# Fitting a Minibinder to a Helical Surface of Grease and Charge

How does a small protein cover a strip of hydrophobic side chains when charged ones lie right alongside? Burying a leucine is usually favorable, but taking water away from a carboxylate or an arginine costs energy unless a partner replaces it. Our target, a WXG100 family type VII secretion target from an unclassified Streptomyces, poses this problem to a 91-residue minibinder.

Target sequence: MSGDPAKVENPRRQALVRLKSDIEHEMRDLTGLLKKASADVGEKRSWAGRNAKTWHSDIEGRRKVMLAQLGNLIPAVQAEINQAPERVSPAEAKMMRLDLQG

Starting binder: SSAGFLTGIKGLLAMLNVLKIIRKAVELGDNPSLEAIDRIIRSMNLSLAQLRRVKEAARDLREEVDDPVLIRILEKVIERVERAEREAAAA

This is the structural model for those sequences.
């Protein structure tokens, strides 16, 4: 018997769920930040005229690509959640909590 | 239930740290300086072990993206962690 026969919630899975939520939160913040930054540069014209507008438009397009590429992290974490057992032995849970603190 | 999946989650936590660095770097503009990246990383109070995983996560993400702003940020993150590793080894 590899430990207590009663099982408890998997701390690794719980950490992955929280990780997914944190990534989603960071992505929302980044999206809002990029929209605000793009608008500020275009409106304030802190660059030399025409070159600033061209640079601006190119940045906006690239930022959408960046957001799409970073967004791929979310389904990757979800796949890890889906593969993780919901419950584990108390001995396994203790080891997971210790490892997560490291 | 073994050490394999525990290693995996630390890699994903490192990726979250990379994402946080990217967000803070983007607040500064399209080409934040190495000094600015260093200040961001130092503010996160990461251990050397955590920094090594951040470096590896940044390398992994660098291979998955083709956006030049993101590439510049990731390359600077990798460089700054390598400097931190050298500084720790010299101490």
């Amino acid at each position: 018997m590899s430990g207590d026969p009663a099982k408890v919630e998997n701390p690794r899975r719980q950490a992955l769920v929280r990780l997914k939520s944190d990534i989603e939160h960071e992505m929302r913040d980044l999206t809002g930040l990029l929209k605000k930054a793009s608008a500020d540069v275009g409106e304030k014209r802190s660059w030399a005229g025409r070159n600033a507008k061209t640079w601006h438009s190119d940045i906006e397009g690239r930022r959408k690509v960046m957001l799409a590429q970073l967004g791929n992290l979310i389904p990757a974490v979800q796949a890890e959640i889906n593969q993780a057992p919901e419950r584990v032995s108390p001995a396994e849970a203790k080891m997971m909590r210790l490892d997560l603190q490291g | 239930s073994s050490a394999g999946f525990l290693t995996g989650i630390k890699g994903l936590l490192a990726m979250l740290n990379v994402l946080k660095i990217i967000r803070k770097a983007v607040e500064l503009g399209d080409n934040p300086s190495l000094e600015a990246i260093d200040r961001i990383i130092r503010s996160m109070n990461l251990s050397l072990a955590q920094l090594r995983r951040v470096k590896e996560a940044a390398r992994d993400l660098r291979e998955e993206v083709d956006d030049p702003v993101l590439i510049r940020i990731l390359e600077k993150v990798i460089e700054r962690v390598e400097r931190a590793e050298r500084e720790a080894a010299a101490a």

All structures and binding effects here are computed predictions, with nothing measured at the bench. Each variant mutates the best binder so far, the incumbent, and is judged against it.

## The N-terminal loop, helix 1 and their neighbors

Problem: Binder F5, in the opening loop, rests against target R12 and makes a backbone hydrogen bond with it. Any predicted binding penalty from F5Q?

Solution: None, and no bonus either. Glutamine finds no lasting partner, which suggests the old contact is worth little. We keep the starting design.

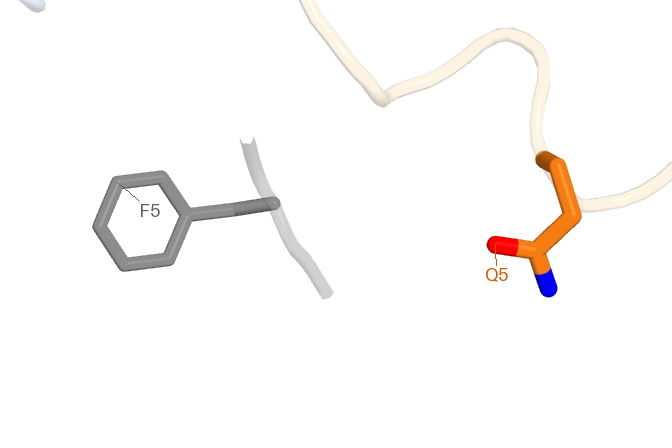
F5Q, with the old side chain gray and the new one orange; target residues, blue in other close-ups, are too distant to appear. Each close-up shows one of several predicted models, with close polar atoms joined by dashes; only those that persist from model to model count as bonds in the text.

Problem: Binder M15 touches target L73, while binder L70, on helix 4, meets target M66 and L70. Is the M15F/L70W variant expected to bind less or more avidly?

Solution: Less avidly. Phenylalanine retains target L73, and tryptophan lies against target R62, V65 and M66. The added bulk may fit poorly, but we cannot blame either mutation alone.

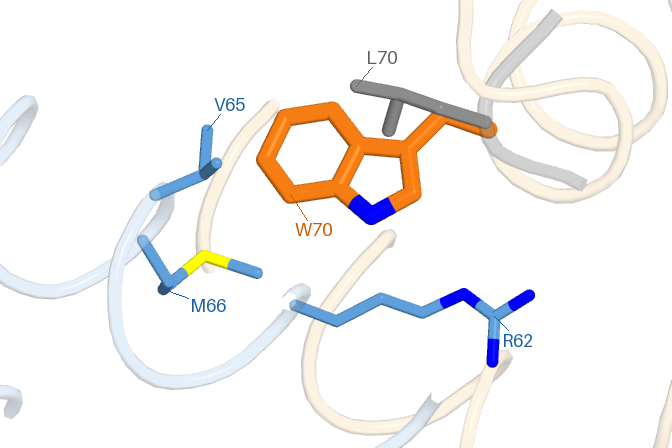
L70W beside target R62, V65 and M66.

Problem: Binder L13, on helix 1, only grazes target L19. Which way does modelled affinity move with L13R?

Solution: Upward, and this variant becomes the incumbent. The pose shifts, with arginine lying along target L19 and hydrogen-bonding to the backbone of target L100. Better packing may matter as much as that bond.

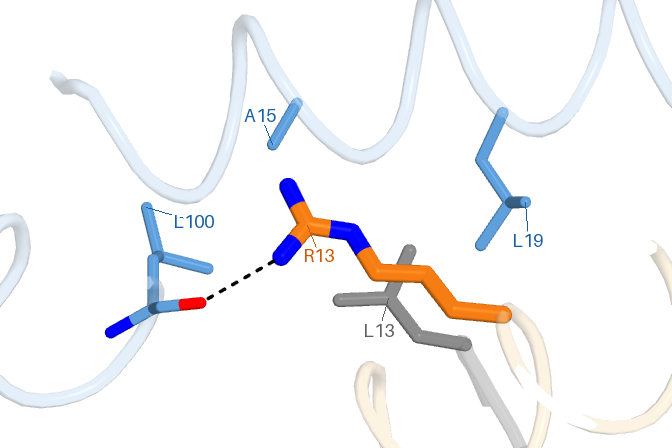
L13R among target A15, L19 and L100.

Problem: Binder R13 holds those contacts, and binder K20 leans on target E26. What is the net predicted effect of R13V with K20E?

Solution: A large net loss. Valine keeps target L19 without the hydrogen bond, glutamate hardly reaches target E26, and the shifted pose breaks binder K10's salt bridge to target D99. Repulsion between the glutamates is a plausible contributor.

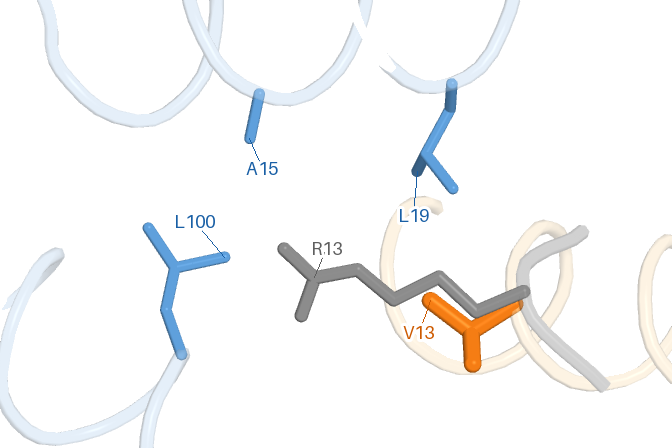
R13V with target A15, L19 and L100.

Problem: Now change only that lysine beside target E26. Does K20N improve computed binding, or is it a liability?

Solution: It's a liability. Asparagine scarcely meets target E26, so lysine's reach, its positive charge or both probably help here.

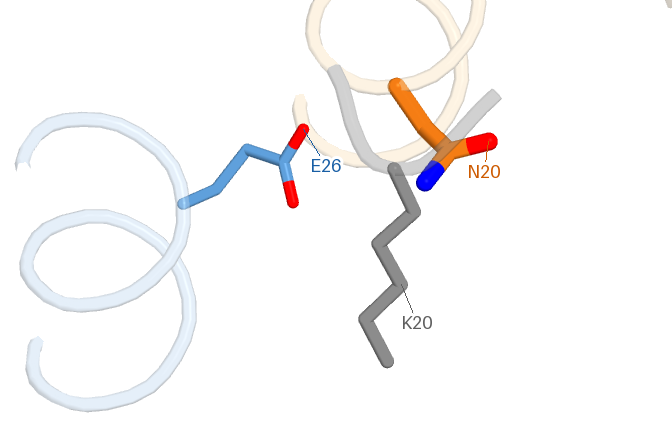
K20N near target E26.

Problem: In the incumbent, binder F5 lies against target Q69, L70 and L73, while binder R13 engages target L19 and L100. Frankly, is F5Y with R13I bad news for binding?

Solution: No, the prediction is neutral, and the incumbent stays. Tyrosine has no stable contact, and isoleucine keeps only target L19. Arginine's hydrogen bond looks dispensable, unless the mutations offset each other.

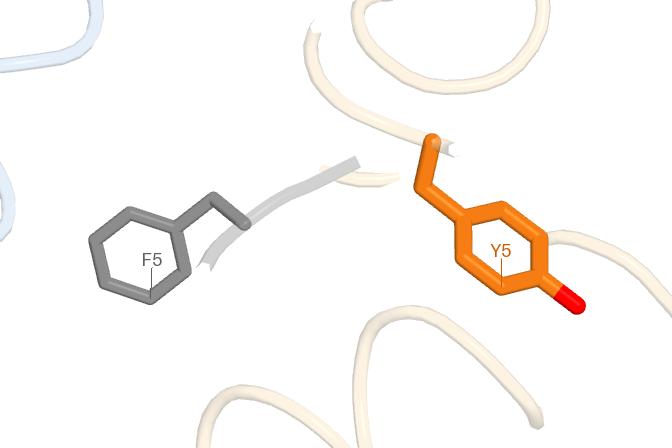
F5Y, with no target residue near enough to draw.

Problem: Binder R23, on helix 1, forms a salt bridge with target E26 and touches target D29 and L33. Any predicted penalty from R23W together with R13I, beside target L19?

Solution: Yes, a large one, and no reliable pose emerges. Since R13I is tolerated in the previous variant, suspicion falls on trading a charge partner for tryptophan's bulky ring.

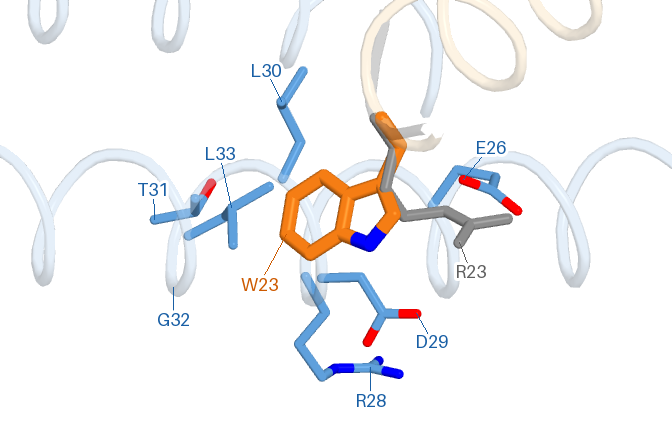
R23W overlaid on the earlier pose, near target E26, D29, L30 and L33.

Problem: Binder L16 sits among target L19, D22, I23 and E26, and binder I22 touches target L30. Would you expect the L16F/I22L variant to bind less or more avidly?

Solution: More avidly, by prediction, and both mutations carry forward. Phenylalanine keeps the same neighbors, while the new leucine only brushes target L30. The ring may fill its space better, though this pair cannot establish that.

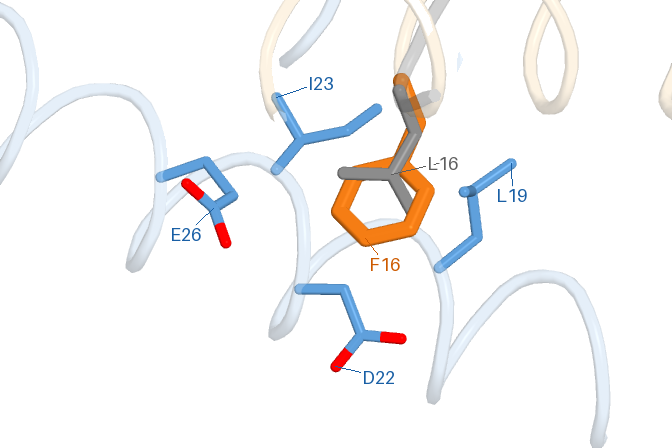
L16F against target L19, D22, I23 and E26.

## Helix 1 and the surrounding scaffold

Problem: Binder L12 contacts target V77, and the binder's loop residue D66 makes a salt bridge and a backbone hydrogen bond with target R62. Where does predicted affinity go with L12V and D66A?

Solution: Downward. Valine meets target L19 instead, and alanine still touches target R62 but loses both polar links. Either change could account for the decline.

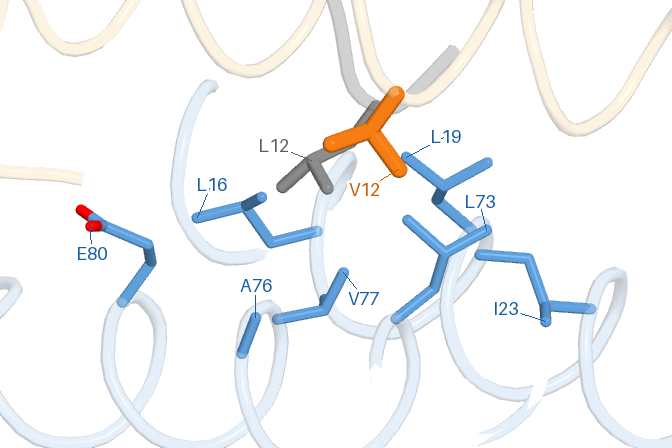
L12V amid target residues including L19, A76, V77 and E80.

Problem: Binder A36, on helix 2, has no consistent contact with the target. What is the net effect of A36D?

Solution: A net gain in computed binding, giving a new incumbent. Aspartate finds no partner either, but the pose shifts: binder L12 gains target A76, and binder F16 gains target L70, while some other contacts lapse. The contacts do not explain how the mutation causes this.

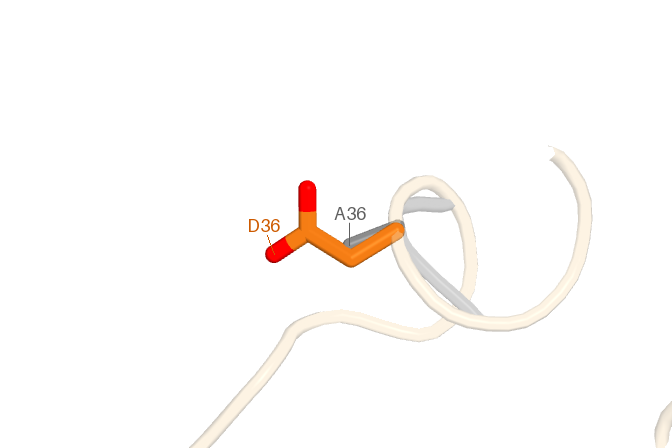
A36D, with no target residue within drawing distance.

Problem: Binder R13 rests on target L19, and binder E27 forms a salt bridge with target R63. Is R13P with E27Q an improvement or a liability?

Solution: A severe predicted liability, leaving no trustworthy pose. Proline probably disrupts helix 1, and glutamine lacks the charge for a salt bridge. Their shares remain unknown.

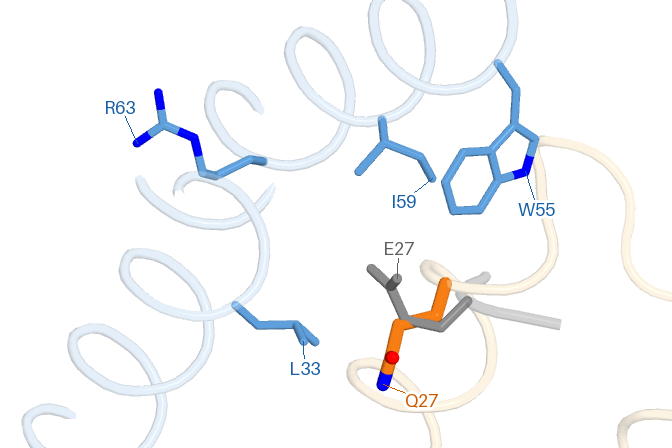
E27Q with target L33, W55, I59 and R63.

Problem: Binder G8 skims target E80, while binder R23 pairs with target E26 and D29 and touches target L30. Honestly, is G8Y with R23Y bad news?

Solution: Yes, modelled binding suffers greatly. The binder docks differently, with its Y8 on target L73 and its Y23 hydrogen-bonding to target E60 and R63. These new contacts apparently fail to replace what the old pose offers.

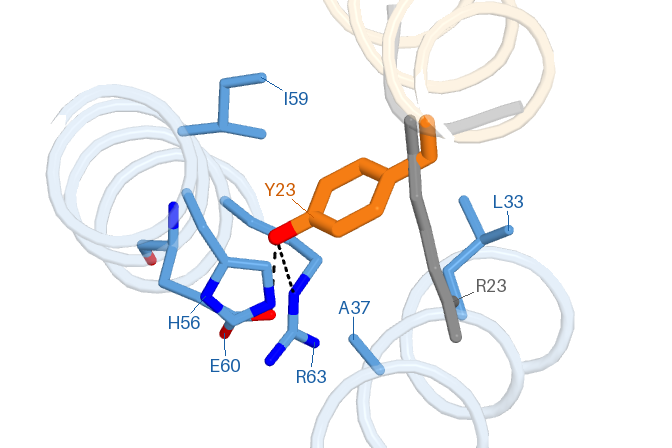
R23Y among target L33, A37, I59, E60 and R63.

Problem: Binder I9 nestles against target A15, L16 and L100, and binder R53, on helix 3, hydrogen-bonds to the backbone of target G102. Any penalty from I9S with R53D?

Solution: Yes, a heavy predicted penalty. Neither new residue holds a contact, the pose shifts, and binder K10 releases target D99. Together the mutations seem to unfasten this end of the interface.

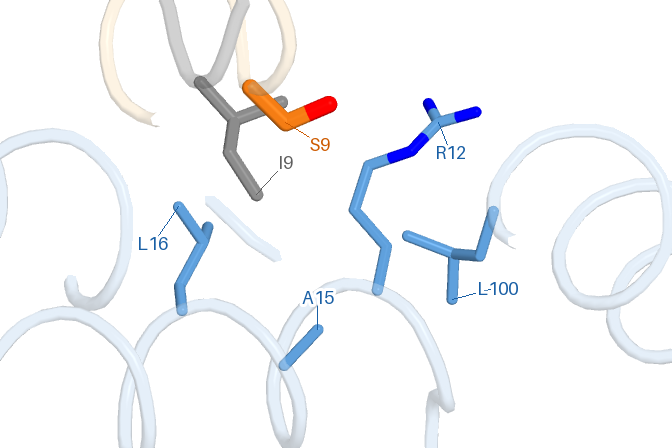
I9S near target R12, A15, L16 and L100.

## The nonpolar face of helix 1

Problem: Binder F16 spans target L19, D22, I23, E26 and L70. Can you tell me whether F16M should bind less or more avidly?

Solution: Less avidly, the model says. In a shifted pose, methionine misses target E26 and L70. This supports the idea that a broad ring suits the position better than a flexible chain.

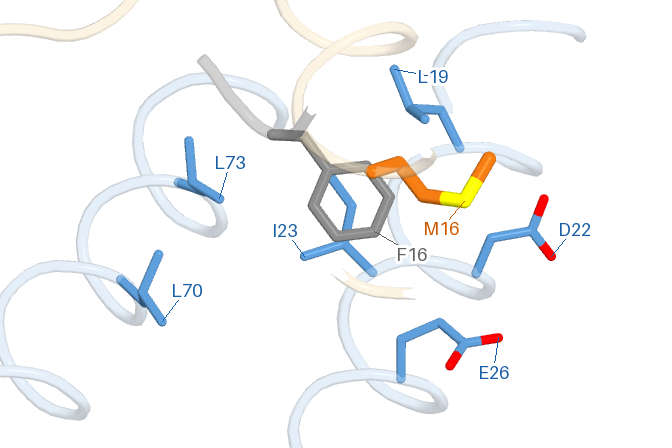
F16M with target L19, D22, I23, E26, L70 and L73.

Problem: Return to binder I9, against target A15, L16 and L100. Which way does computed affinity move with I9V?

Solution: It stays put, as does the incumbent. Valine loses target L100 but retains A15 and L16, so a smaller branched hydrophobe appears sufficient.

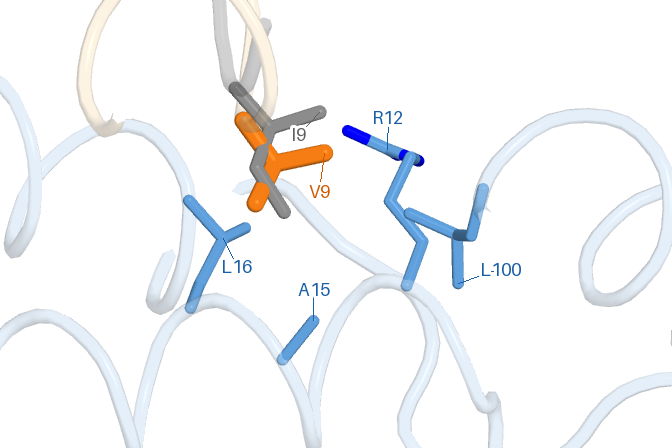
I9V beside target R12, A15, L16 and L100.

Problem: Binder L12 now touches target A76 and V77. What is the net effect of L12E?

Solution: No net effect is predicted, so leucine stays. Glutamate keeps target V77 but approaches the like charge of target E80. A new salt bridge between binder R13 and target D22 may compensate.

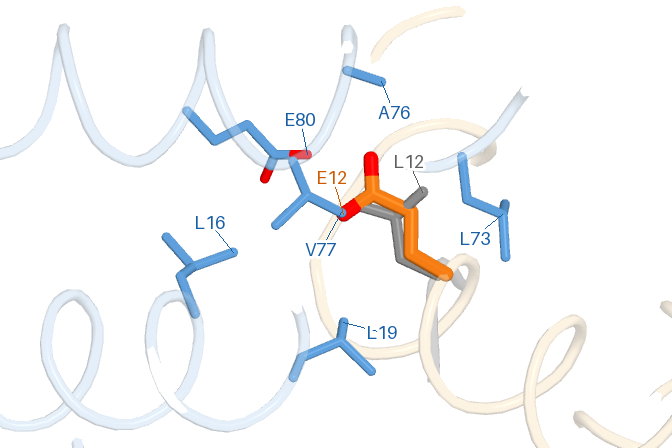
L12E near target A76, V77 and E80.

## The loops and the helix 3 flank

Problem: Two binder loop residues come next: T7 has no regular partner, while D67 forms a salt bridge with target R62. Does T7D with D67W improve binding, or is it a liability?

Solution: It's a major liability in the prediction. Binder D7 remains unengaged, while tryptophan meets target L34, S38, I59 and R63 in a shifted pose. Swapping the salt bridge for bulk is the likelier cause, though it is not tested alone.

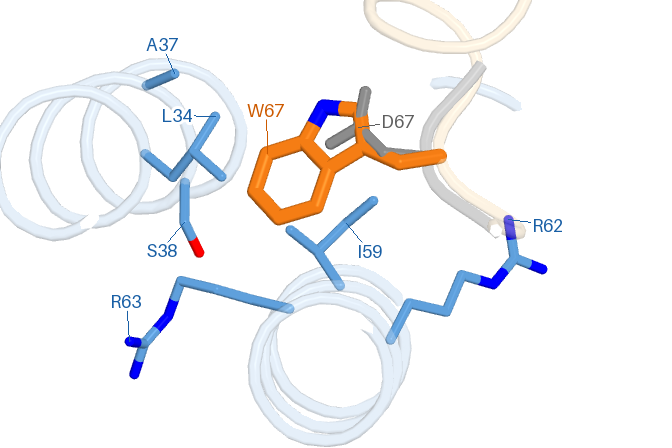
D67W among target L34, S38, I59, R62 and R63.

Problem: Binder L22 touches target M66, and binder L61, on helix 3, touches target Q69. Plainly put, is L22A with L61N bad news?

Solution: No, predicted binding is about the same, and the incumbent remains. Alanine hardly reaches target M66, while asparagine hydrogen-bonds to target Q69. Neither leucine seems essential, although gains could be masking losses.

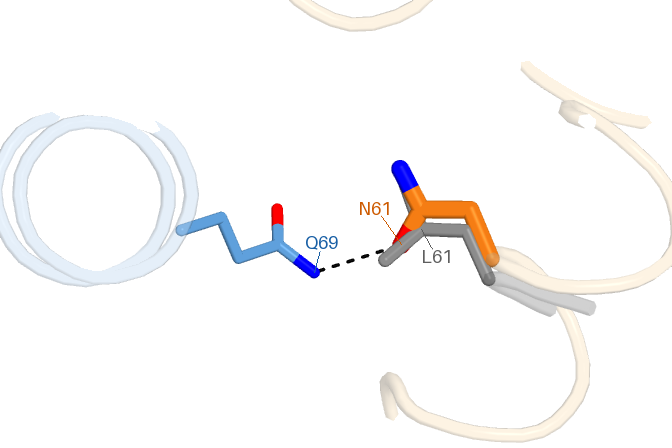
L61N next to target Q69.

## The whole interface

The best design overall is the A36D variant, which also carries L13R, L16F and I22L. Its predicted binding is far better than that of the start.

Final binder: SSAGFLTGIKGLRAMFNVLKILRKAVELGDNPSLEDIDRIIRSMNLSLAQLRRVKEAARDLREEVDDPVLIRILEKVIERVERAEREAAAA

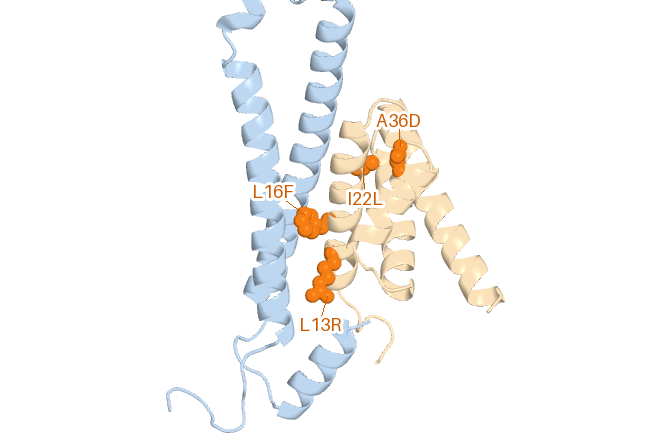
The final complex, with the target pale blue, the binder pale orange and side chains that differ from the start as orange spheres.

So what does this target want? The predictions favor a binder whose helix 1 presents a hydrophobic face, with phenylalanine at 16 reaching from target L19 and I23 across to target L70. They also favor a branched hydrophobe at binder position 9, where isoleucine and valine both serve.

Around that face, they favor complementary charge. Binder K10 and R23 meet target D99, E26 and D29, and lysine beats asparagine at binder position 20. Binder E27, D30 and D67 answer target R62 and R63, though the case for most of these pairs rests on modelled contacts or double mutations. Arginine beats leucine at binder position 13, and aspartate at 36 helps for no evident reason. Binder positions 5, 12, 22 and 61 appear more forgiving.

The predictions argue against proline within helix 1, methionine at 16, and combinations that put serine at 9, an acid at 20, or aromatic rings in place of the salt-bridging residues at 23 and 67.